# Tuning an antibody against a Pseudomonas KTSC domain

The starting design is an antibody Fv, a heavy and a light variable domain, with no convincing predicted position on its target. That target is a KTSC domain-containing protein from an unclassified Pseudomonas.

Target: MQRYKNLSGESGVIAFEIREGAILIEFHDQSLYLYNTEKPGTAALAQLQKLANAGQGLNSYITRHIGKNYFDKIR

Starting design: VH: EVQLVQSGAEVKKPGESLKISCQAFGYTFSSHSIEWIRQMPGQGLEWIGLIDPGSSVTNYNENFKGQATLSADKSSSTAYLQWSSLKASDTAMYFCAREIPIGPFGSALAYWGQGTMVTVSS VL: DVVMTQTPLSLPVTPGEPASISCTSGQSLLDSDGNTYLHWYLQKPGQSPKLLIYKVSNRASGVPDRFSGSGSGTDFTLKISRVEAEDVGVYFCSQLKQRLATFGQGTKLEIK

Every structure here is predicted, and every verdict on binding is computed from those structures rather than measured. Residues are numbered sequentially along each chain, not by an antibody scheme. Each round makes one change to the baseline, the best design so far.

1. What does light K55R do in CDR-L2? It ranks about the same as the start, which remains the baseline. The arginine keeps the lysine's positive charge and finds no consistent contact with the target.

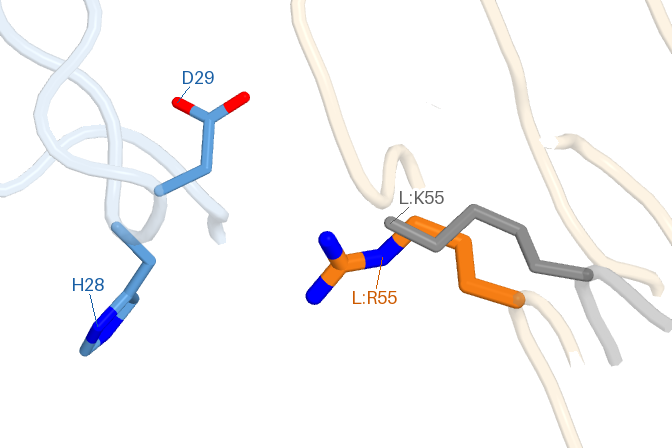
Light K55R with target H28 and D29, showing the old side chain in gray, the new one in orange and target residues in blue. Here and below, any dashes link polar atoms that lie close in one sampled model; the text follows the consensus of the predictions, so the two can differ.

2. How does heavy G103Q fare in CDR-H3? No difference in binding is predicted, and the change is dropped. With either glycine or glutamine, the antibody's placement is too uncertain to read contacts from.

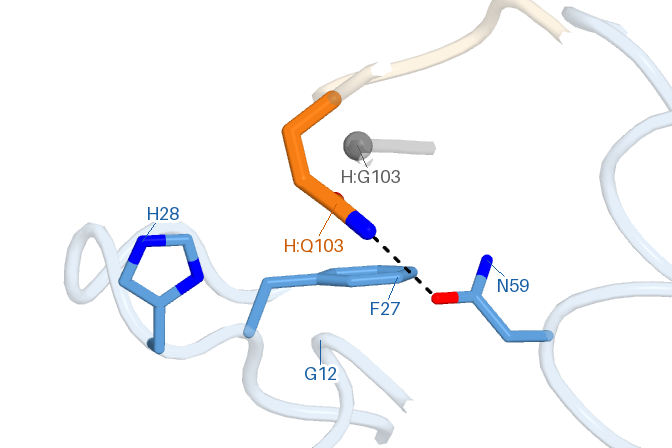
Heavy G103Q with target G12, F27, H28 and N59.

3. Does heavy V57L matter in CDR-H2? This design is predicted to bind better and becomes the baseline. A defined pose emerges, with the leucine resting against H65 in a target helix. Leucine reaches farther than valine, which may help it meet the histidine ring.

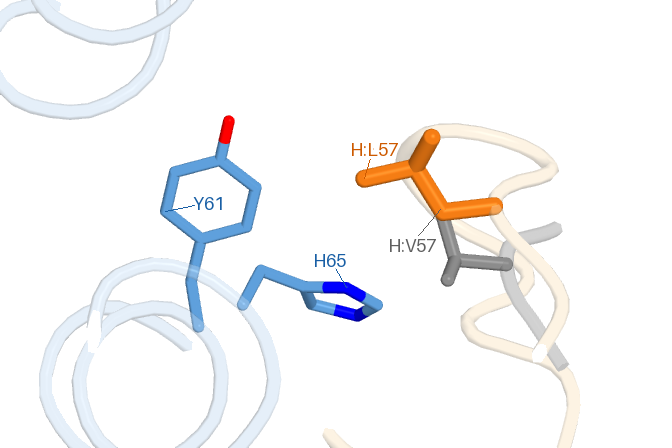
Heavy V57L with target Y61 and H65.

4. What about heavy S55N, in the same loop? The ranking hardly moves, so serine stays. The asparagine hydrogen-bonds to target H65, which serine only grazes, but light Q98 loses its backbone hydrogen bond to target R64. The gain and loss may cancel.

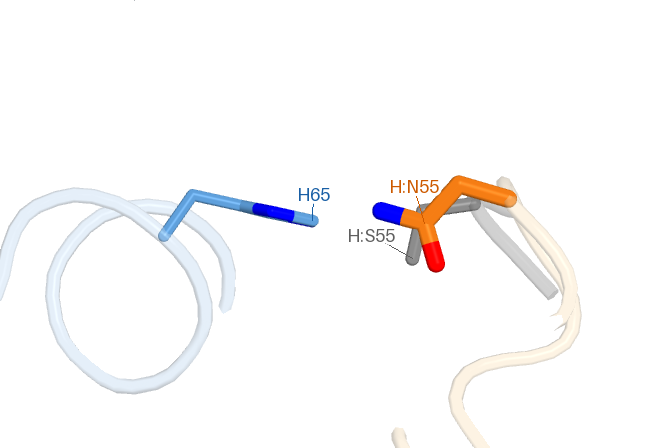
Heavy S55N with target H65, the old binder laid onto the new pose.

5. What happens when heavy D52I removes a charge from CDR-H2? The change is expected to enhance affinity and is kept. Aspartate hydrogen-bonds to target H65, whereas isoleucine lies against target Y61 and R64. Heavy L57 now reaches Y61 too, and heavy E99 engages target S60 and T63, though heavy P101 and G103 lose contacts. A nonpolar side chain seems to suit the helix face around the tyrosine ring.

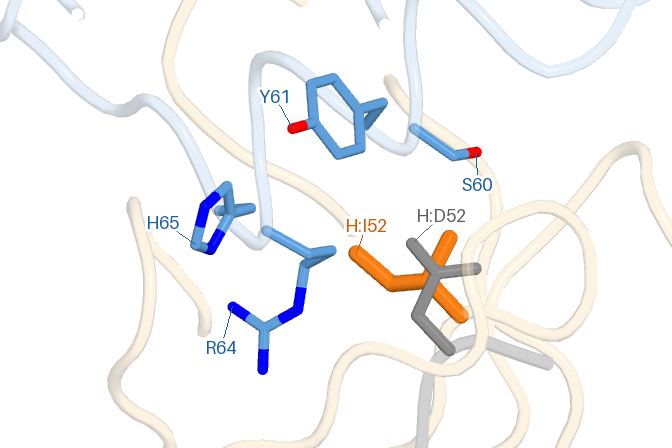
Heavy D52I with target S60, Y61, R64 and H65.

6. How does CDR-H3 respond to heavy P104N? It is predicted to be advantageous and joins the baseline. Like proline, asparagine sits against target F27, but it adds hydrogen bonds to target D29, S31 and Y33. Its amide can both donate and accept, which probably suits this polar patch and outweighs heavy I52 slipping off target R64.

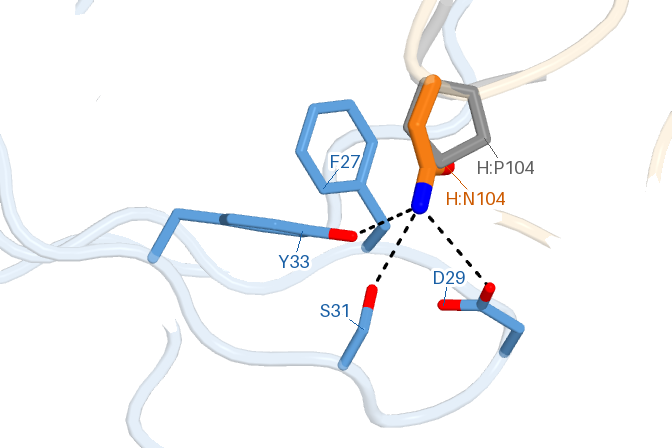
Heavy P104N with target F27, D29, S31 and Y33.

7. What follows from heavy R98G at the base of CDR-H3? It is predicted to be tolerated, with no gain, so arginine stays. Glycine gives up the salt bridge to target E10, and heavy H32 trades its hydrogen bond with E10 for one with target S60. Other contacts come and go, and the reshuffling may offset the missing charge pair.

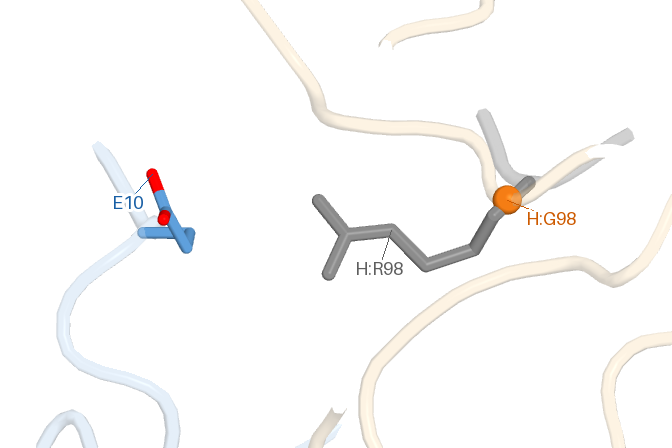
Heavy R98G with target E10.

8. Where does heavy G103R leave the design? It ranks worse and is discarded. Arginine, like glycine, only brushes target N59 and T63. Elsewhere, heavy H32, heavy E99 and light R99 lose contacts while heavy F105 and light S32 gain them. The bulk may shift the loop, though the contacts give no clear cause. Glutamine was neutral here, but in a design with no settled pose.

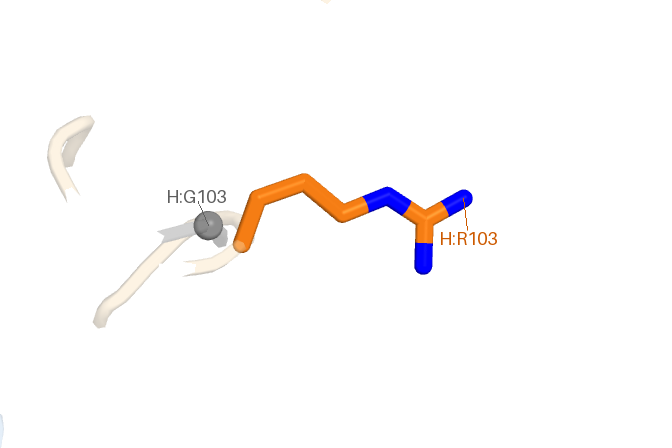
Heavy G103R, with no target residue close enough to draw.

9. What does an added hydroxyl do in heavy F105Y? The change is expected to hurt badly, so phenylalanine stays. Tyrosine keeps the CDR-H3 ring's contacts with target Y33, G67, K68 and Y70, and adds target I62. Those contacts don't explain the drop. Possibly the hydroxyl is buried with no hydrogen-bonding partner.

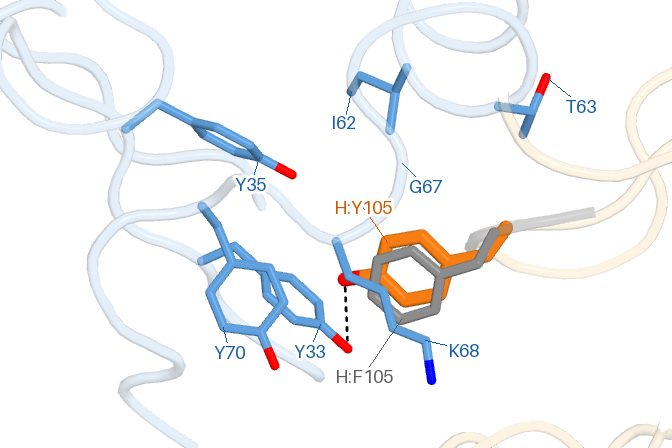
Heavy F105Y with target Y33, Y35, I62, T63, G67, K68 and Y70.

10. How does heavy P101F play out in CDR-H3? It is expected to help, giving a new baseline. Proline touches only target N59, while phenylalanine spans target E10, S11, N59 and S60, likely filling space between a loop and the helix. Heavy S33 also takes over a backbone hydrogen bond to target S60 from heavy S31.

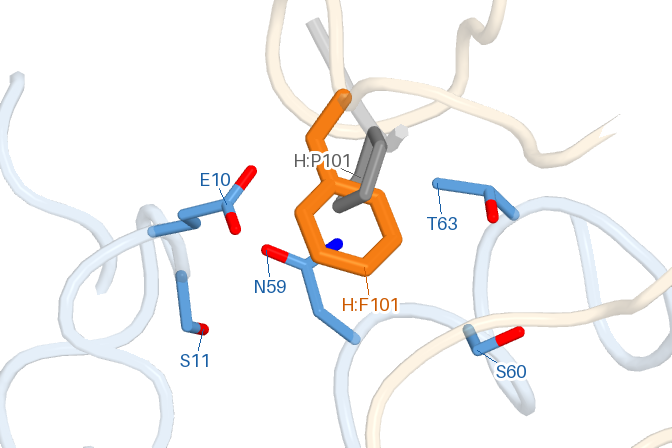
Heavy P101F with target E10, S11, N59, S60 and T63.

11. What is the effect of light D31F in CDR-L1? Predicted affinity is about level, and aspartate is retained. Phenylalanine still lies along target K68 but cannot form the salt bridge, and heavy F105 loses touch with target G67 and K68. Packing against the lysine's carbon chain may compensate.

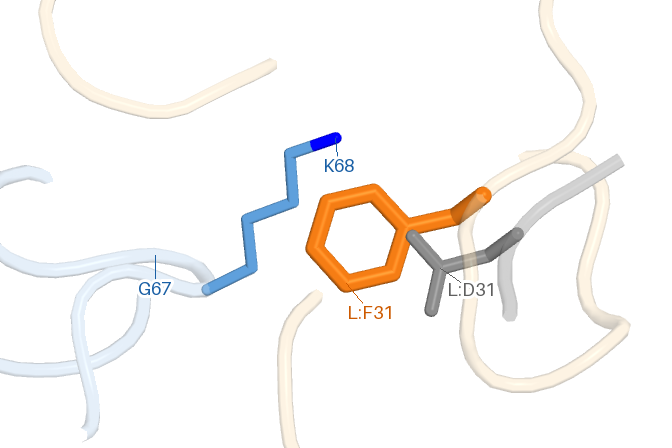
Light D31F with target G67 and K68.

12. How does a ring fare in CDR-H1, with heavy T28Y? It ranks alongside the baseline and is not adopted. Threonine touches target S8, and tyrosine touches neighboring L7 instead. Heavy S31 regains its backbone hydrogen bond to target S60 as heavy E99 loses its bond to target T63, an apparently even trade.

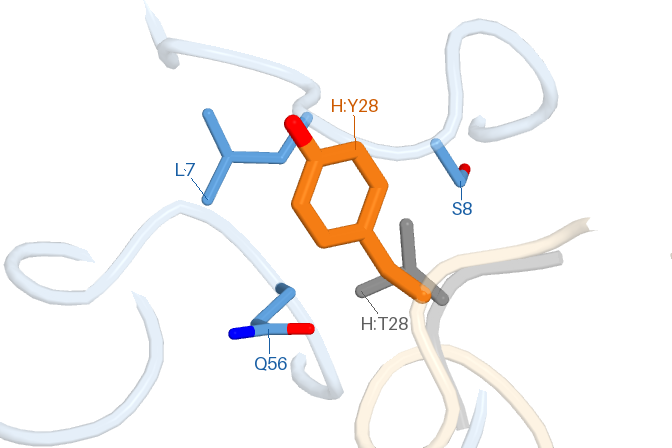
Heavy T28Y with target L7, S8 and Q56.

13. What comes of heavy F105N? This design is predicted to bind far worse and is set aside. Phenylalanine nestles among target Y33, I62, G67, K68 and Y70, whereas asparagine only skims target T63, G67 and K68. Light K97 also ends up near the like-charged K68. Together with the tyrosine result, this suggests a pocket that wants a large, wholly nonpolar side chain.

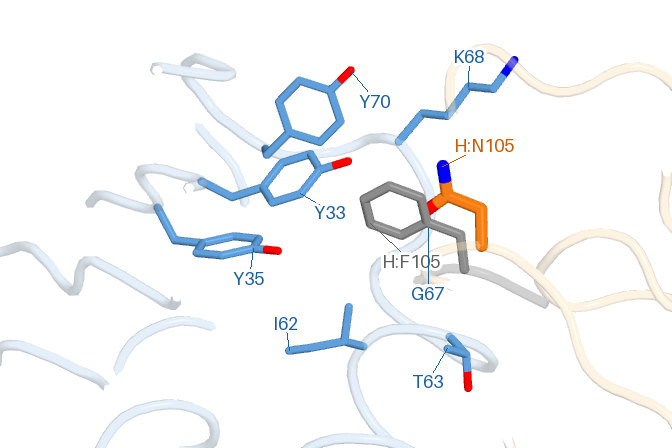
Heavy F105N with target Y33, Y35, I62, T63, G67, K68 and Y70.

14. And next door, heavy G106Q? The design ranks better, and the change is carried forward. Glutamine makes only glancing contact with target T63, as glycine does. However, heavy F101 now reaches T63 and heavy F105 reaches target F27. The benefit may be indirect, with a less flexible CDR-H3 seating its rings more fully.

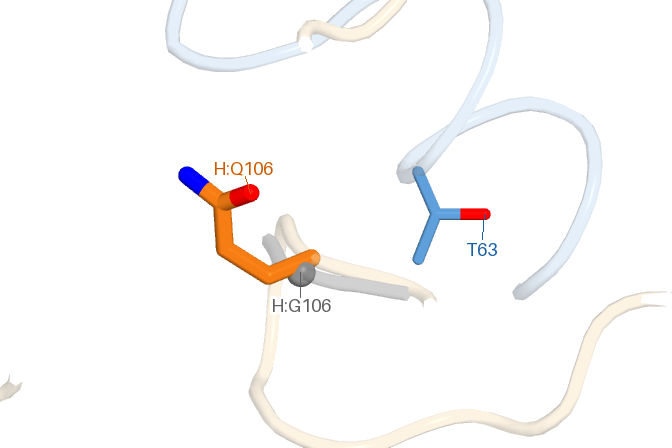
Heavy G106Q with target T63.

15. Does light S32T alter anything in CDR-L1? It is predicted to be neutral, so the baseline stands. Both hydroxyls hydrogen-bond to target K68, and threonine's extra methyl appears to add nothing.

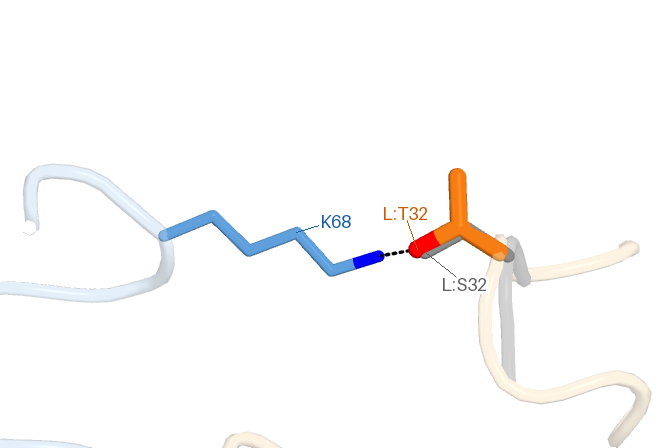
Light S32T with target K68.

16. What does heavy N104S do? It is expected to reduce affinity sharply and is not kept. Serine stays against target F27 but loses asparagine's hydrogen bonds to target D29 and S31, perhaps because it is too short. Heavy E99 also loses contact with target R64, and heavy F101 with target E10 and T63.

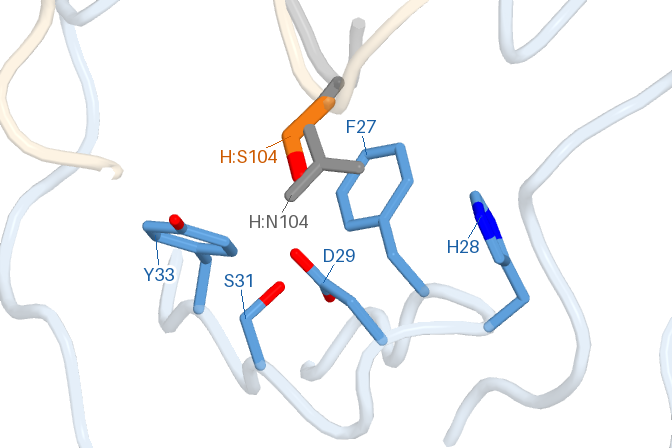
Heavy N104S with target F27, H28, D29, S31 and Y33.

17. And heavy N104P, restoring the original residue? The reversal is predicted to be damaging, so asparagine stays. Proline keeps the contact with target F27 but cannot hydrogen-bond to target D29 or S31, and heavy L57, E99 and F101 each lose some packing. Since serine and proline both touch F27, the hydrogen bonds are probably what set asparagine apart.

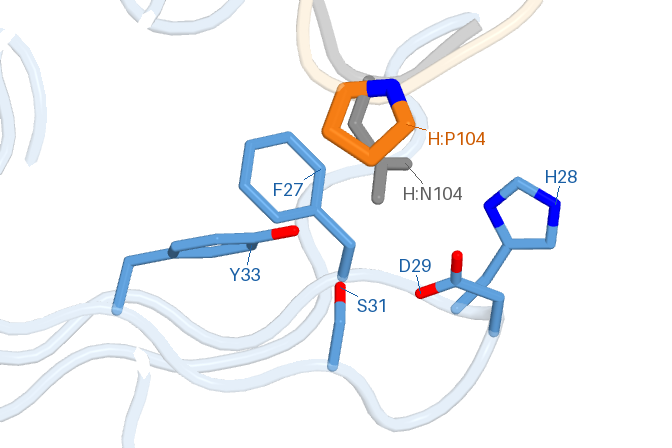
Heavy N104P with target F27, H28, D29, S31 and Y33.

The best design is the one from round 14, with heavy D52I/V57L/P101F/P104N/G106Q and an unchanged light chain. It ranks far better than the start, and its predicted interface is confident.

Final design: VH: EVQLVQSGAEVKKPGESLKISCQAFGYTFSSHSIEWIRQMPGQGLEWIGLIIPGSSLTNYNENFKGQATLSADKSSSTAYLQWSSLKASDTAMYFCAREIFIGNFQSALAYWGQGTMVTVSS VL: DVVMTQTPLSLPVTPGEPASISCTSGQSLLDSDGNTYLHWYLQKPGQSPKLLIYKVSNRASGVPDRFSGSGSGTDFTLKISRVEAEDVGVYFCSQLKQRLATFGQGTKLEIK

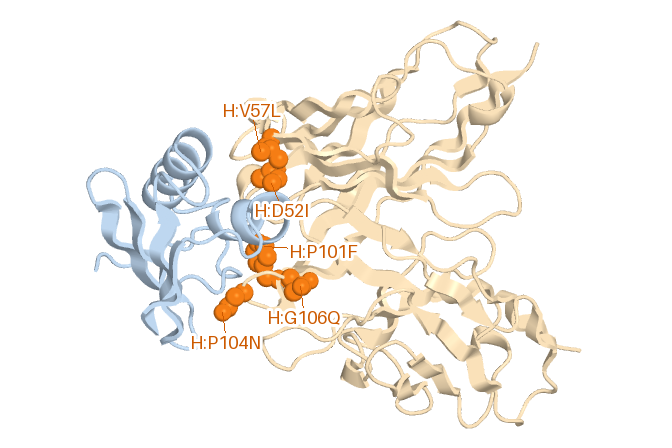
The final complex, with the target pale blue, the binder pale orange and side chains that differ from the start as orange spheres.

So what does this target want? The predictions favor a binder that covers the target helix from N59 to H65 and reaches the strands and loops beside it. Heavy CDR-H3 carries much of the interface: phenylalanine at 105 among target Y33, I62 and Y70, asparagine at 104 bonding to target D29 and S31, and phenylalanine at 101 between target E10 and the helix. Glutamine at heavy 106 seems to support them. In CDR-H2, aliphatic side chains at heavy 52 and 57 suit the surface around target Y61.

Heavy E35 and the light CDR-L3 loop hold target R64 in the model, though no round tests them. The salt bridges to target E10 and K68 can each be given up at little predicted cost. The predictions argue against tyrosine or asparagine at heavy 105, serine or proline at heavy 104, and arginine at heavy 103.